# Fitting a Minibinder to the Helical Surface of Tangerin

The target was a putative Tangerin from an arachnid, and the sequence used may represent only one domain of the protein. The binding site was almost entirely helical, mixing nonpolar side chains with many acidic and a few basic ones.

Target sequence: MCRALRAHAGNQAEEDRCMQRWFALVNEKNALIRRQMQLNLLEKEQDLERRCEMLNRELRDALQLQDWQKTDAQRDREALLLDELVALVDKRDELVQHLDSQEKAIEEDEMMALATRRQRLQPAQERPNCRLQ

The starting design, a 63-residue minibinder, met this site with two helices.

Starting sequence: NLERQLASLARVIDDFNYYEATHKEKKPAGSDPDVVARLKKLVNALKKFIKRLTRYIEELEAR

All structures and binding effects described here were inferred by computation, not observed in experiments. Each trial altered the best design so far, called the parent, and was judged against it. Substituted residues always belong to the binder.

## Trial 1: Positions 39 and 49

The first trial put isoleucine in place of Leu39 and leucine in place of Phe49, both on helix 2. Leu39 had rested against the target's Leu82, and Phe49 against its Val89, Arg92, Asp93 and Val96.

Predicted binding was stronger, and the variant became the parent. Ile39 still met Leu82, while Leu49 kept its predecessor's partners except Val96. The binder's Lys48 also settled against the target's Asp93. A smaller residue at 49 may have let the helix sit more comfortably, although neither substitution was tested alone.

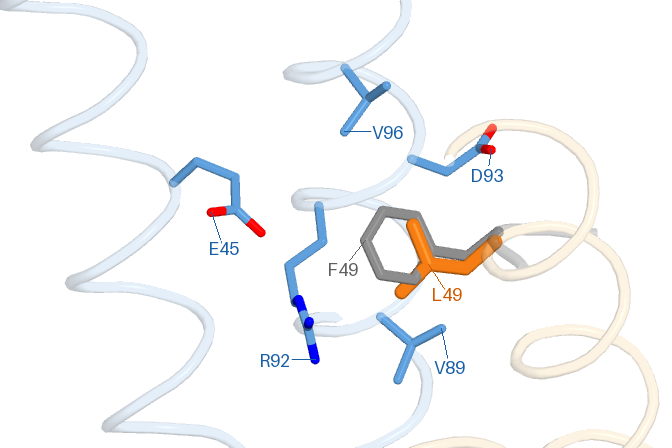
Leucine in place of Phe49 near the target's Val89, Arg92, Asp93 and Val96, with the old side chain gray, the new one orange and target residues blue. Only one of the repeated predictions is pictured each time, with dashes for its possible hydrogen bonds; only those that persist from model to model count as bonds in the text.

## Trial 2: Positions 42 and 48

Lysine was tried in place of Leu42, which lay against the target's Leu85 and Val86, together with arginine in place of Lys48, which formed a salt bridge with the target's Asp93.

The pair was computed to be strongly unfavorable, and the binder could no longer be placed reliably. Arginine preserves the charge at 48, so the likelier culprit was Lys42, which would bring a charge into a hydrophobic contact.

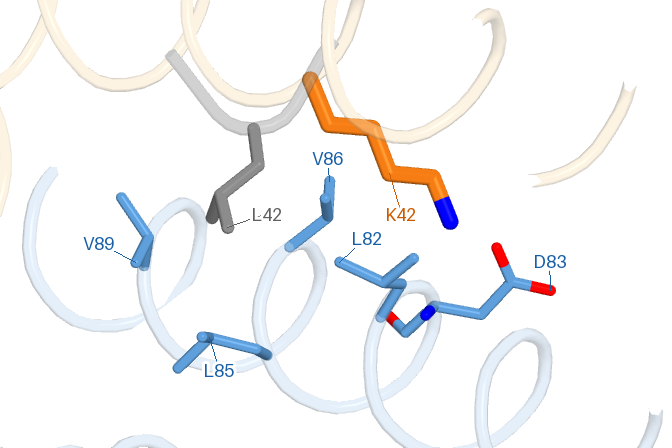
Lysine in place of Leu42, laid onto the parent's pose beside the target's Leu82, Leu85 and Val86.

## Trial 3: Position 39

This trial had a single substitution, phenylalanine in place of Ile39, whose partner was the target's Leu82.

Predicted binding became much weaker. The ring only grazed Leu82, and the binder's Gln5 lost a hydrogen bond to the target's Glu45. Since leucine and isoleucine had both made the Leu82 contact, shape probably mattered here as well as hydrophobicity.

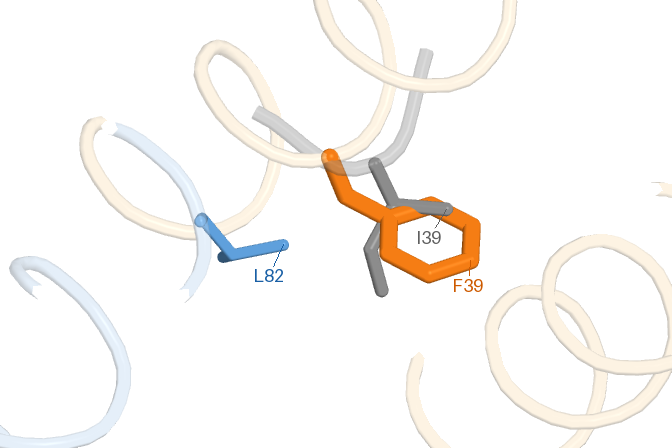
Phenylalanine in place of Ile39, with the target's Leu82.

## Trial 4: Positions 12, 16, 38 and 45

Helix 1 received isoleucine in place of Val12 and asparagine in place of Phe16, which had touched the target's Asn56 and Leu59, respectively. Helix 2 received lysine in place of Arg38 and isoleucine in place of Ala45. Arg38 had lain along the target's Ala79 and Leu82 and formed a salt bridge with its Asp83, while Ala45 met its Val89.

The combination was computed to be highly unfavorable, leaving no trustworthy binding arrangement. Losing the ring at 16 and crowding position 45 were both plausible causes, but their effects could not be separated.

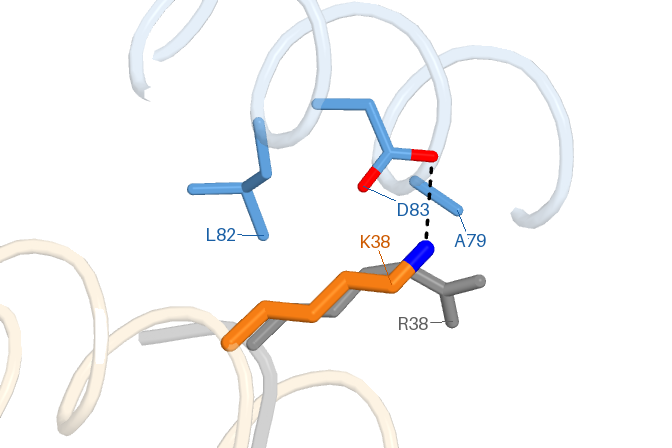
Lysine in place of Arg38, with the target's Ala79, Leu82 and Asp83.

## Trial 5: Positions 38, 39, 53 and 56

The variant carried leucine in place of Arg38, lysine in place of Ile39, valine in place of Leu53 and phenylalanine in place of Tyr56. The first two had served the target's surface around Leu82, with Arg38 bridging to Asp83. Leu53 and Tyr56 had both touched the target's Val96, and Tyr56 also its Leu99 and Asp100.

Predicted binding was far weaker, and the binder's position became uncertain. Removing a salt bridge while setting a charge beside the target's Leu82 may have destabilized that end of the interface.

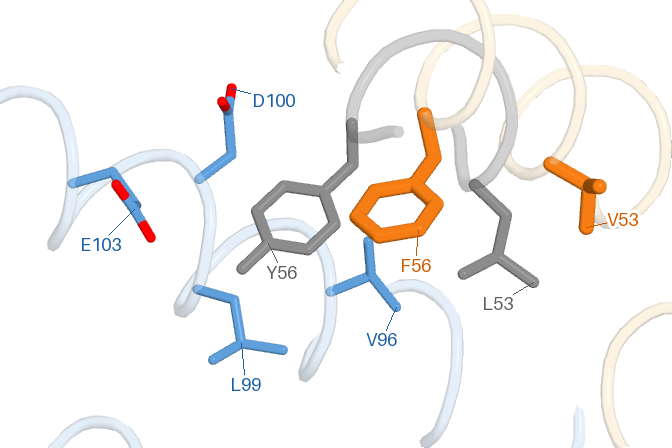
Phenylalanine in place of Tyr56 and valine in place of Leu53, laid onto the parent's pose near the target's Val96, Leu99 and Asp100.

## Trial 6: Position 15

Phenylalanine was introduced in place of Asp15 on helix 1. The aspartate had paired with the target's Arg60 in the starting design but made no lasting target contact in the parent.

This substitution was computed to be favorable and was carried forward. Phe15 lay against Arg60. An aromatic ring can contact both the hydrocarbon stem and the charged head of arginine, which probably offered more than an unreliable salt bridge.

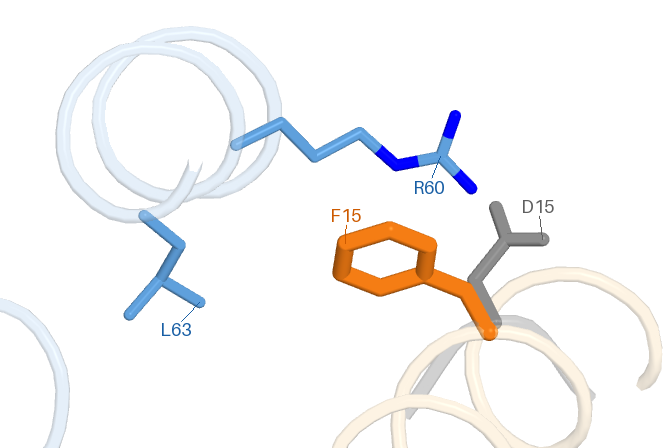
Phenylalanine in place of Asp15, with the target's Arg60 and Leu63.

## Trial 7: Positions 27 and 53

Asparagine in place of Lys27, a loop residue with no regular target partner, was combined with tryptophan in place of Leu53, which touched the target's Val96.

Predicted binding was weaker, so the parent stood. Asn27 hydrogen-bonded to the target's Asp67, Trp53 reached its Glu45 as well as Val96, and the binder's Phe16 gained the target's Leu85. However, the binder's Gln5 lost its hydrogen bonds to the target's Glu45 and Arg92. The bulky indole may have displaced Gln5, costing more than the new contacts returned.

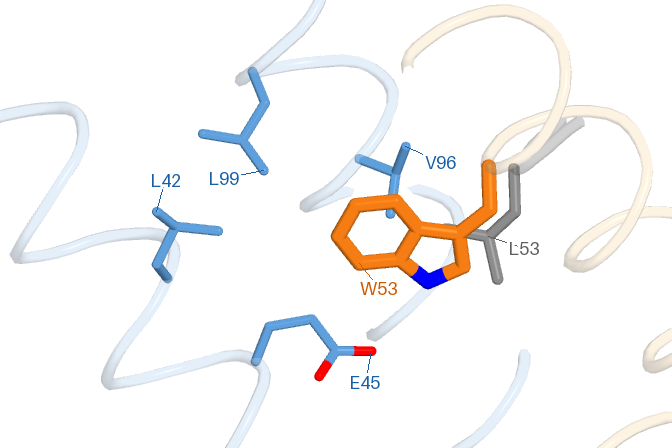
Tryptophan in place of Leu53, near the target's Glu45, Val96 and Leu99.

## Trial 8: Positions 49 and 63

Methionine was placed at 49 in place of leucine, which met the target's Val89, Arg92 and Asp93. Phenylalanine went in place of the terminal Arg63, which formed salt bridges with the target's Glu103 and Glu107.

The result was a much weaker predicted interaction. Met49 kept the same partners, whereas Phe63 found none. The lost charge pairing was the more evident explanation, though a cost from methionine could not be excluded.

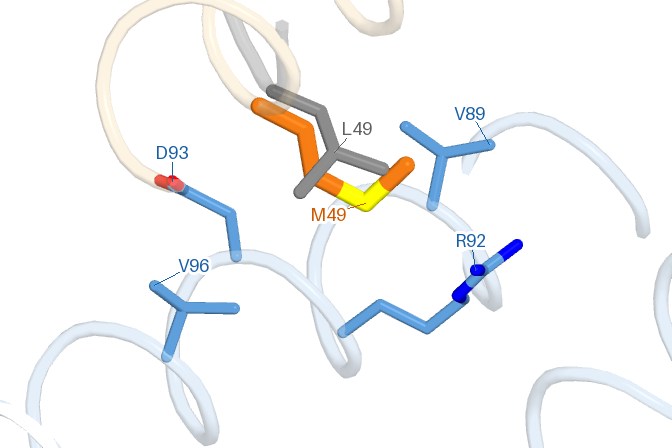
Methionine in place of Leu49, with the target's Val89, Arg92, Asp93 and Val96.

## Trial 9: Positions 38, 42, 48 and 63

This variant had isoleucine in place of Arg38, valine in place of Lys48 and phenylalanine in place of both Leu42 and Arg63. The basic residues had paired with the target's Asp83, Asp93 and Glu103/Glu107, respectively, and Leu42 had contacted its Leu85 and Val86.

These substitutions were computed to be severely unfavorable. The binder shifted, and none of the new side chains held a target contact. Salt bridges spaced along the site had probably helped keep it in register.

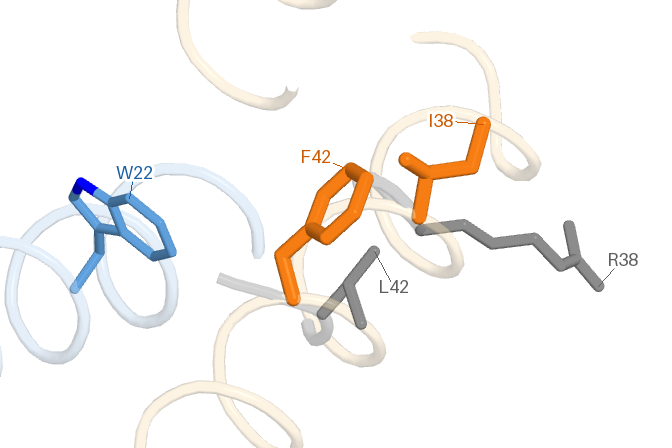
Phenylalanine in place of Leu42 and isoleucine in place of Arg38, with the old binder laid onto the new pose and the target's Trp22 drawn.

## Trial 10: Positions 5, 15, 19 and 38

The substitutions were aspartate in place of Gln5, tyrosine in place of Phe15, glutamate in place of Tyr19 and isoleucine in place of Arg38. In that order, the old residues had engaged the target's Glu45, Glu49 and Arg92; its Arg60; its Leu63; and its Ala79, Leu82 and Asp83.

Predicted binding was far weaker, with no dependable model of the complex. Adding acids and removing a base would be expected to repel this acidic surface, and glutamate is a poor partner for leucine.

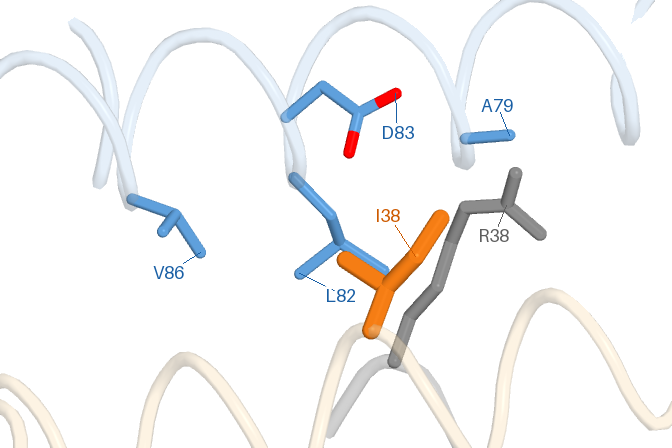
Isoleucine in place of Arg38, with the target's Ala79, Leu82, Asp83 and Val86.

## Trial 11: Positions 15 and 49

Serine was tried in place of Phe15, the partner of the target's Arg60. Phenylalanine returned in place of Leu49, which lay against the target's Val89, Arg92 and Asp93.

Together they were computed to be strongly unfavorable. Ser15 made no persistent contact. Phe49 regained the target's Val96, but the binder's Leu53 lost it, and Gln5 lost its hydrogen bond to the target's Glu45. The ring at 49 may have competed with its neighbors for space, compounding the loss at 15.

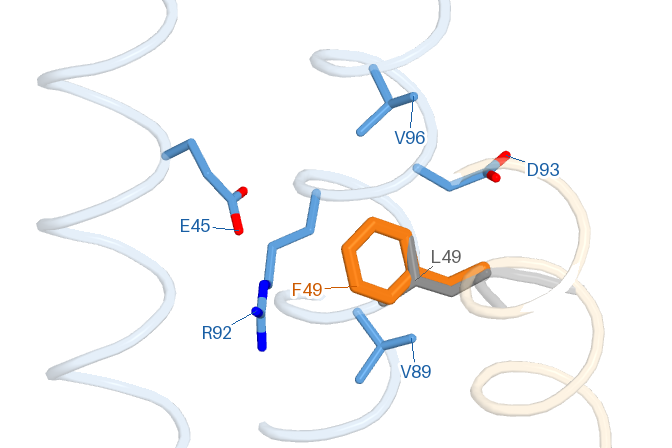
Phenylalanine in place of Leu49, near the target's Glu45, Val89, Arg92, Asp93 and Val96.

## Trial 12: Positions 8, 46, 48 and 52

Valine in place of Ser8 and isoleucine in place of Leu46 accompanied histidine in place of Lys48 and aspartate in place of Arg52. Ser8 had brushed the target's Glu53, and Leu46 had met its Val89. Lys48 and Arg52 had both formed salt bridges with its Asp93, with Arg52 also touching Val96 and Gln97.

Much weaker binding was predicted, and no reliable placement emerged. Histidine is mostly neutral and aspartate negative, so attraction to Asp93 probably gave way to repulsion.

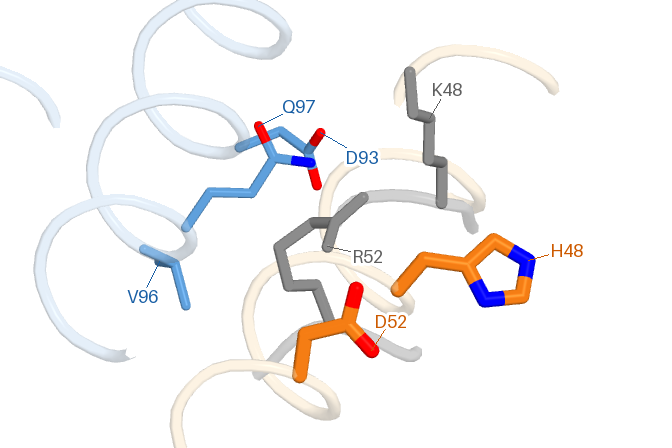
Aspartate in place of Arg52 and histidine in place of Lys48, laid onto the parent's pose by the target's Asp93, Val96 and Gln97.

## Trial 13: Positions 12, 18, 32 and 59

The variant contained threonine in place of Val12, phenylalanine in place of Tyr18, asparagine in place of Asp32 and arginine in place of Glu59. Val12 had touched the target's Asn56, and Glu59 had sat near the like charge of its Asp100. Tyr18 and Asp32 had lacked stable target contacts.

Predicted binding was stronger, and all four substitutions entered the parent. Arg59 lay along the target's Glu103 and Lys104 and formed salt bridges with its Asp100 and Glu107. Thr12 hydrogen-bonded to the target's Asn56, Asn32 skimmed its Arg75, and Phe18 remained unengaged. The binder's Ser8 also gained a hydrogen bond to the target's Glu53, and its Arg63 a salt bridge with Glu110. Turning repulsion into attraction at 59 was a plausible contributor, but no variant isolated it.

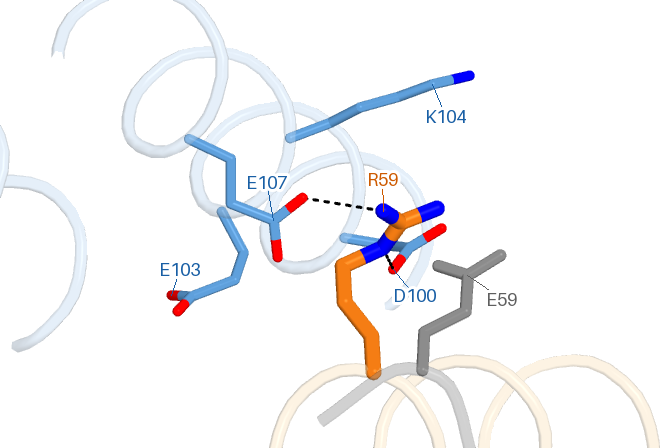
Arginine in place of Glu59, with the target's Asp100, Glu103, Lys104 and Glu107.

## Trial 14: Positions 5, 11, 26 and 56

Alanine in place of Gln5 came with tyrosine in place of Arg11, glutamate in place of Lys26 and phenylalanine in place of Tyr56. Gln5 had hydrogen-bonded to the target's Glu45 and Arg92, and Tyr56 had covered its Val96, Leu99 and Asp100. Arg11 and Lys26 had only grazed the target's Arg60 and Asp67, respectively.

The set was computed to be unfavorable and was not kept. Tyr11 settled against Arg60, but Ala5 could not form the side-chain hydrogen bonds, Glu26 was out of contact, and Phe56 lost Val96. These losses apparently outweighed the gain.

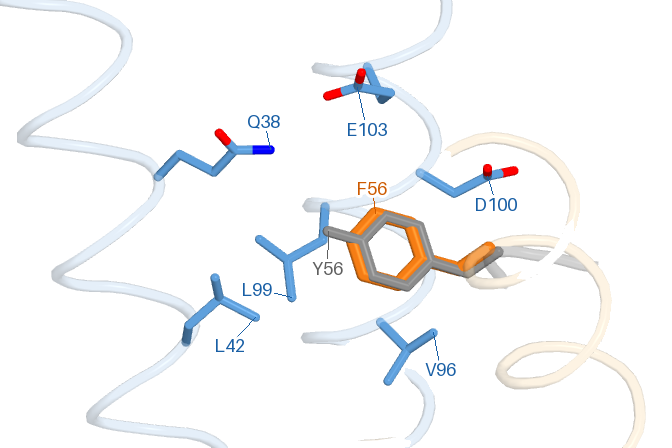
Phenylalanine in place of Tyr56, near the target's Val96, Leu99, Asp100 and Glu103.

## Trial 15: Positions 11 and 44

Lysine was introduced in place of both Arg11, which lightly touched the target's Arg60, and Asn44, which had no consistent target partner.

Predicted binding was essentially unchanged, and the parent was retained. Lys11 made the same glancing contact and Lys44 made none, suggesting that extra positive charge achieved little without a partner.

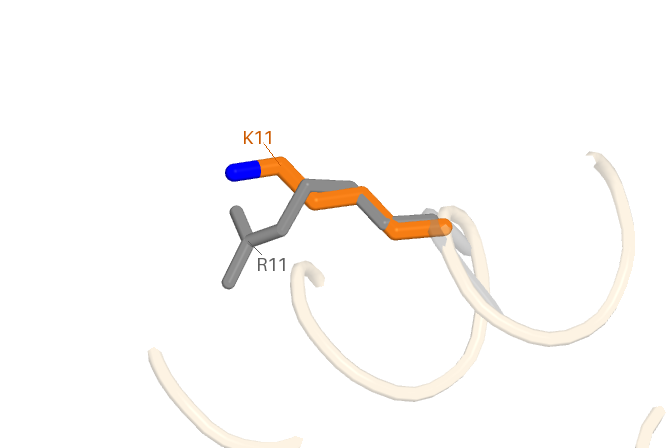
Lysine in place of Arg11, with no target residue close enough to be drawn.

## Trial 16: Positions 11 and 26

Lysine in place of Arg11 was paired with tyrosine in place of the loop residue Lys26. The old side chains had just reached the target's Arg60 and Asp67, respectively.

The effect was computed to be about neutral, so the parent again stood. Lys11 still brushed Arg60, and Tyr26 brushed the target's Trp68. Both positions seemed too peripheral for these substitutions to matter.

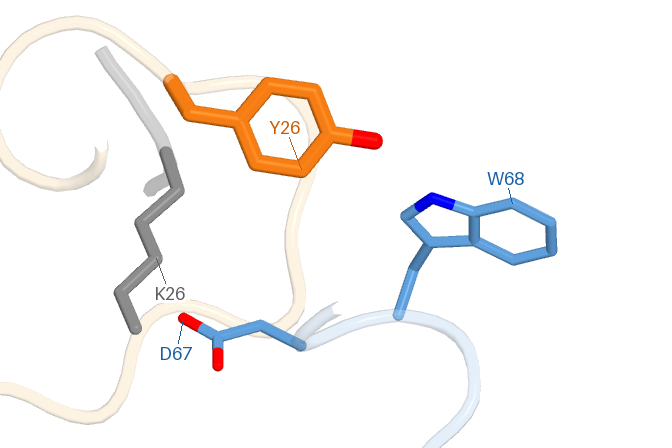
Tyrosine in place of Lys26, with the target's Asp67 and Trp68.

## The resulting design

The best design came from trial 13 and carried Thr12, Phe15, Phe18, Asn32, Ile39, Leu49 and Arg59. Its interface was modelled with confidence, and its predicted binding was far stronger than that of the starting design.

Final sequence: NLERQLASLARTIDFFNFYEATHKEKKPAGSNPDVVARIKKLVNALKKLIKRLTRYIERLEAR

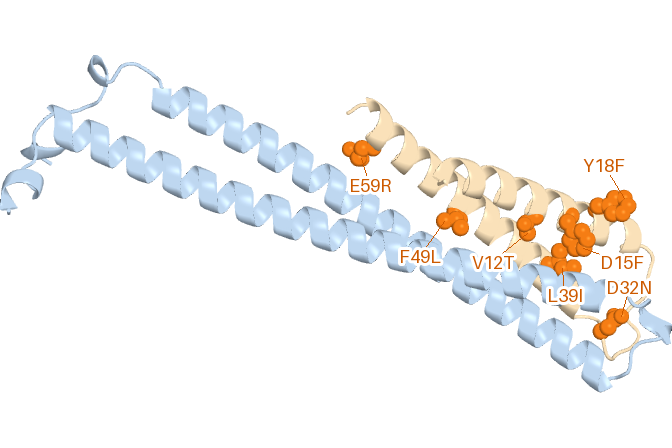
The final complex, with the target pale blue, the binder pale orange and side chains that differ from the start as orange spheres.

## What this target wants from a binder

The predictions favored a nonpolar strip on helix 2 facing the target's Leu82, Leu85, Val86, Val89 and Val96. Binder residues Ile39, Leu42, Ala45, Leu46, Leu49 and Leu53 supplied it, with Tyr56 extending it to the target's Leu99. Basic residues flanked the strip: Arg38 for the target's Asp83, Lys48 and Arg52 for its Asp93, and Arg59 and Arg63 for its acids from Asp100 to Glu110.

On helix 1, the favored design used polar Gln5, Ser8 and Thr12 to hydrogen-bond with the target's Glu45 and Arg92, Glu53, and Asn56, respectively. Aromatic Phe15 met the target's Arg60, while Phe16 and Tyr19 covered its Leu59 and Leu63.

The predictions argued against charges within the nonpolar strip, large rings at binder positions 39, 49 and 53, acids facing target acids, and loss of the salt bridges or the Gln5 hydrogen bonds. Only the preference for phenylalanine over aspartate at 15 and for isoleucine over phenylalanine at 39 rested on single substitutions; the rest was inferred from combined substitutions and modelled contacts.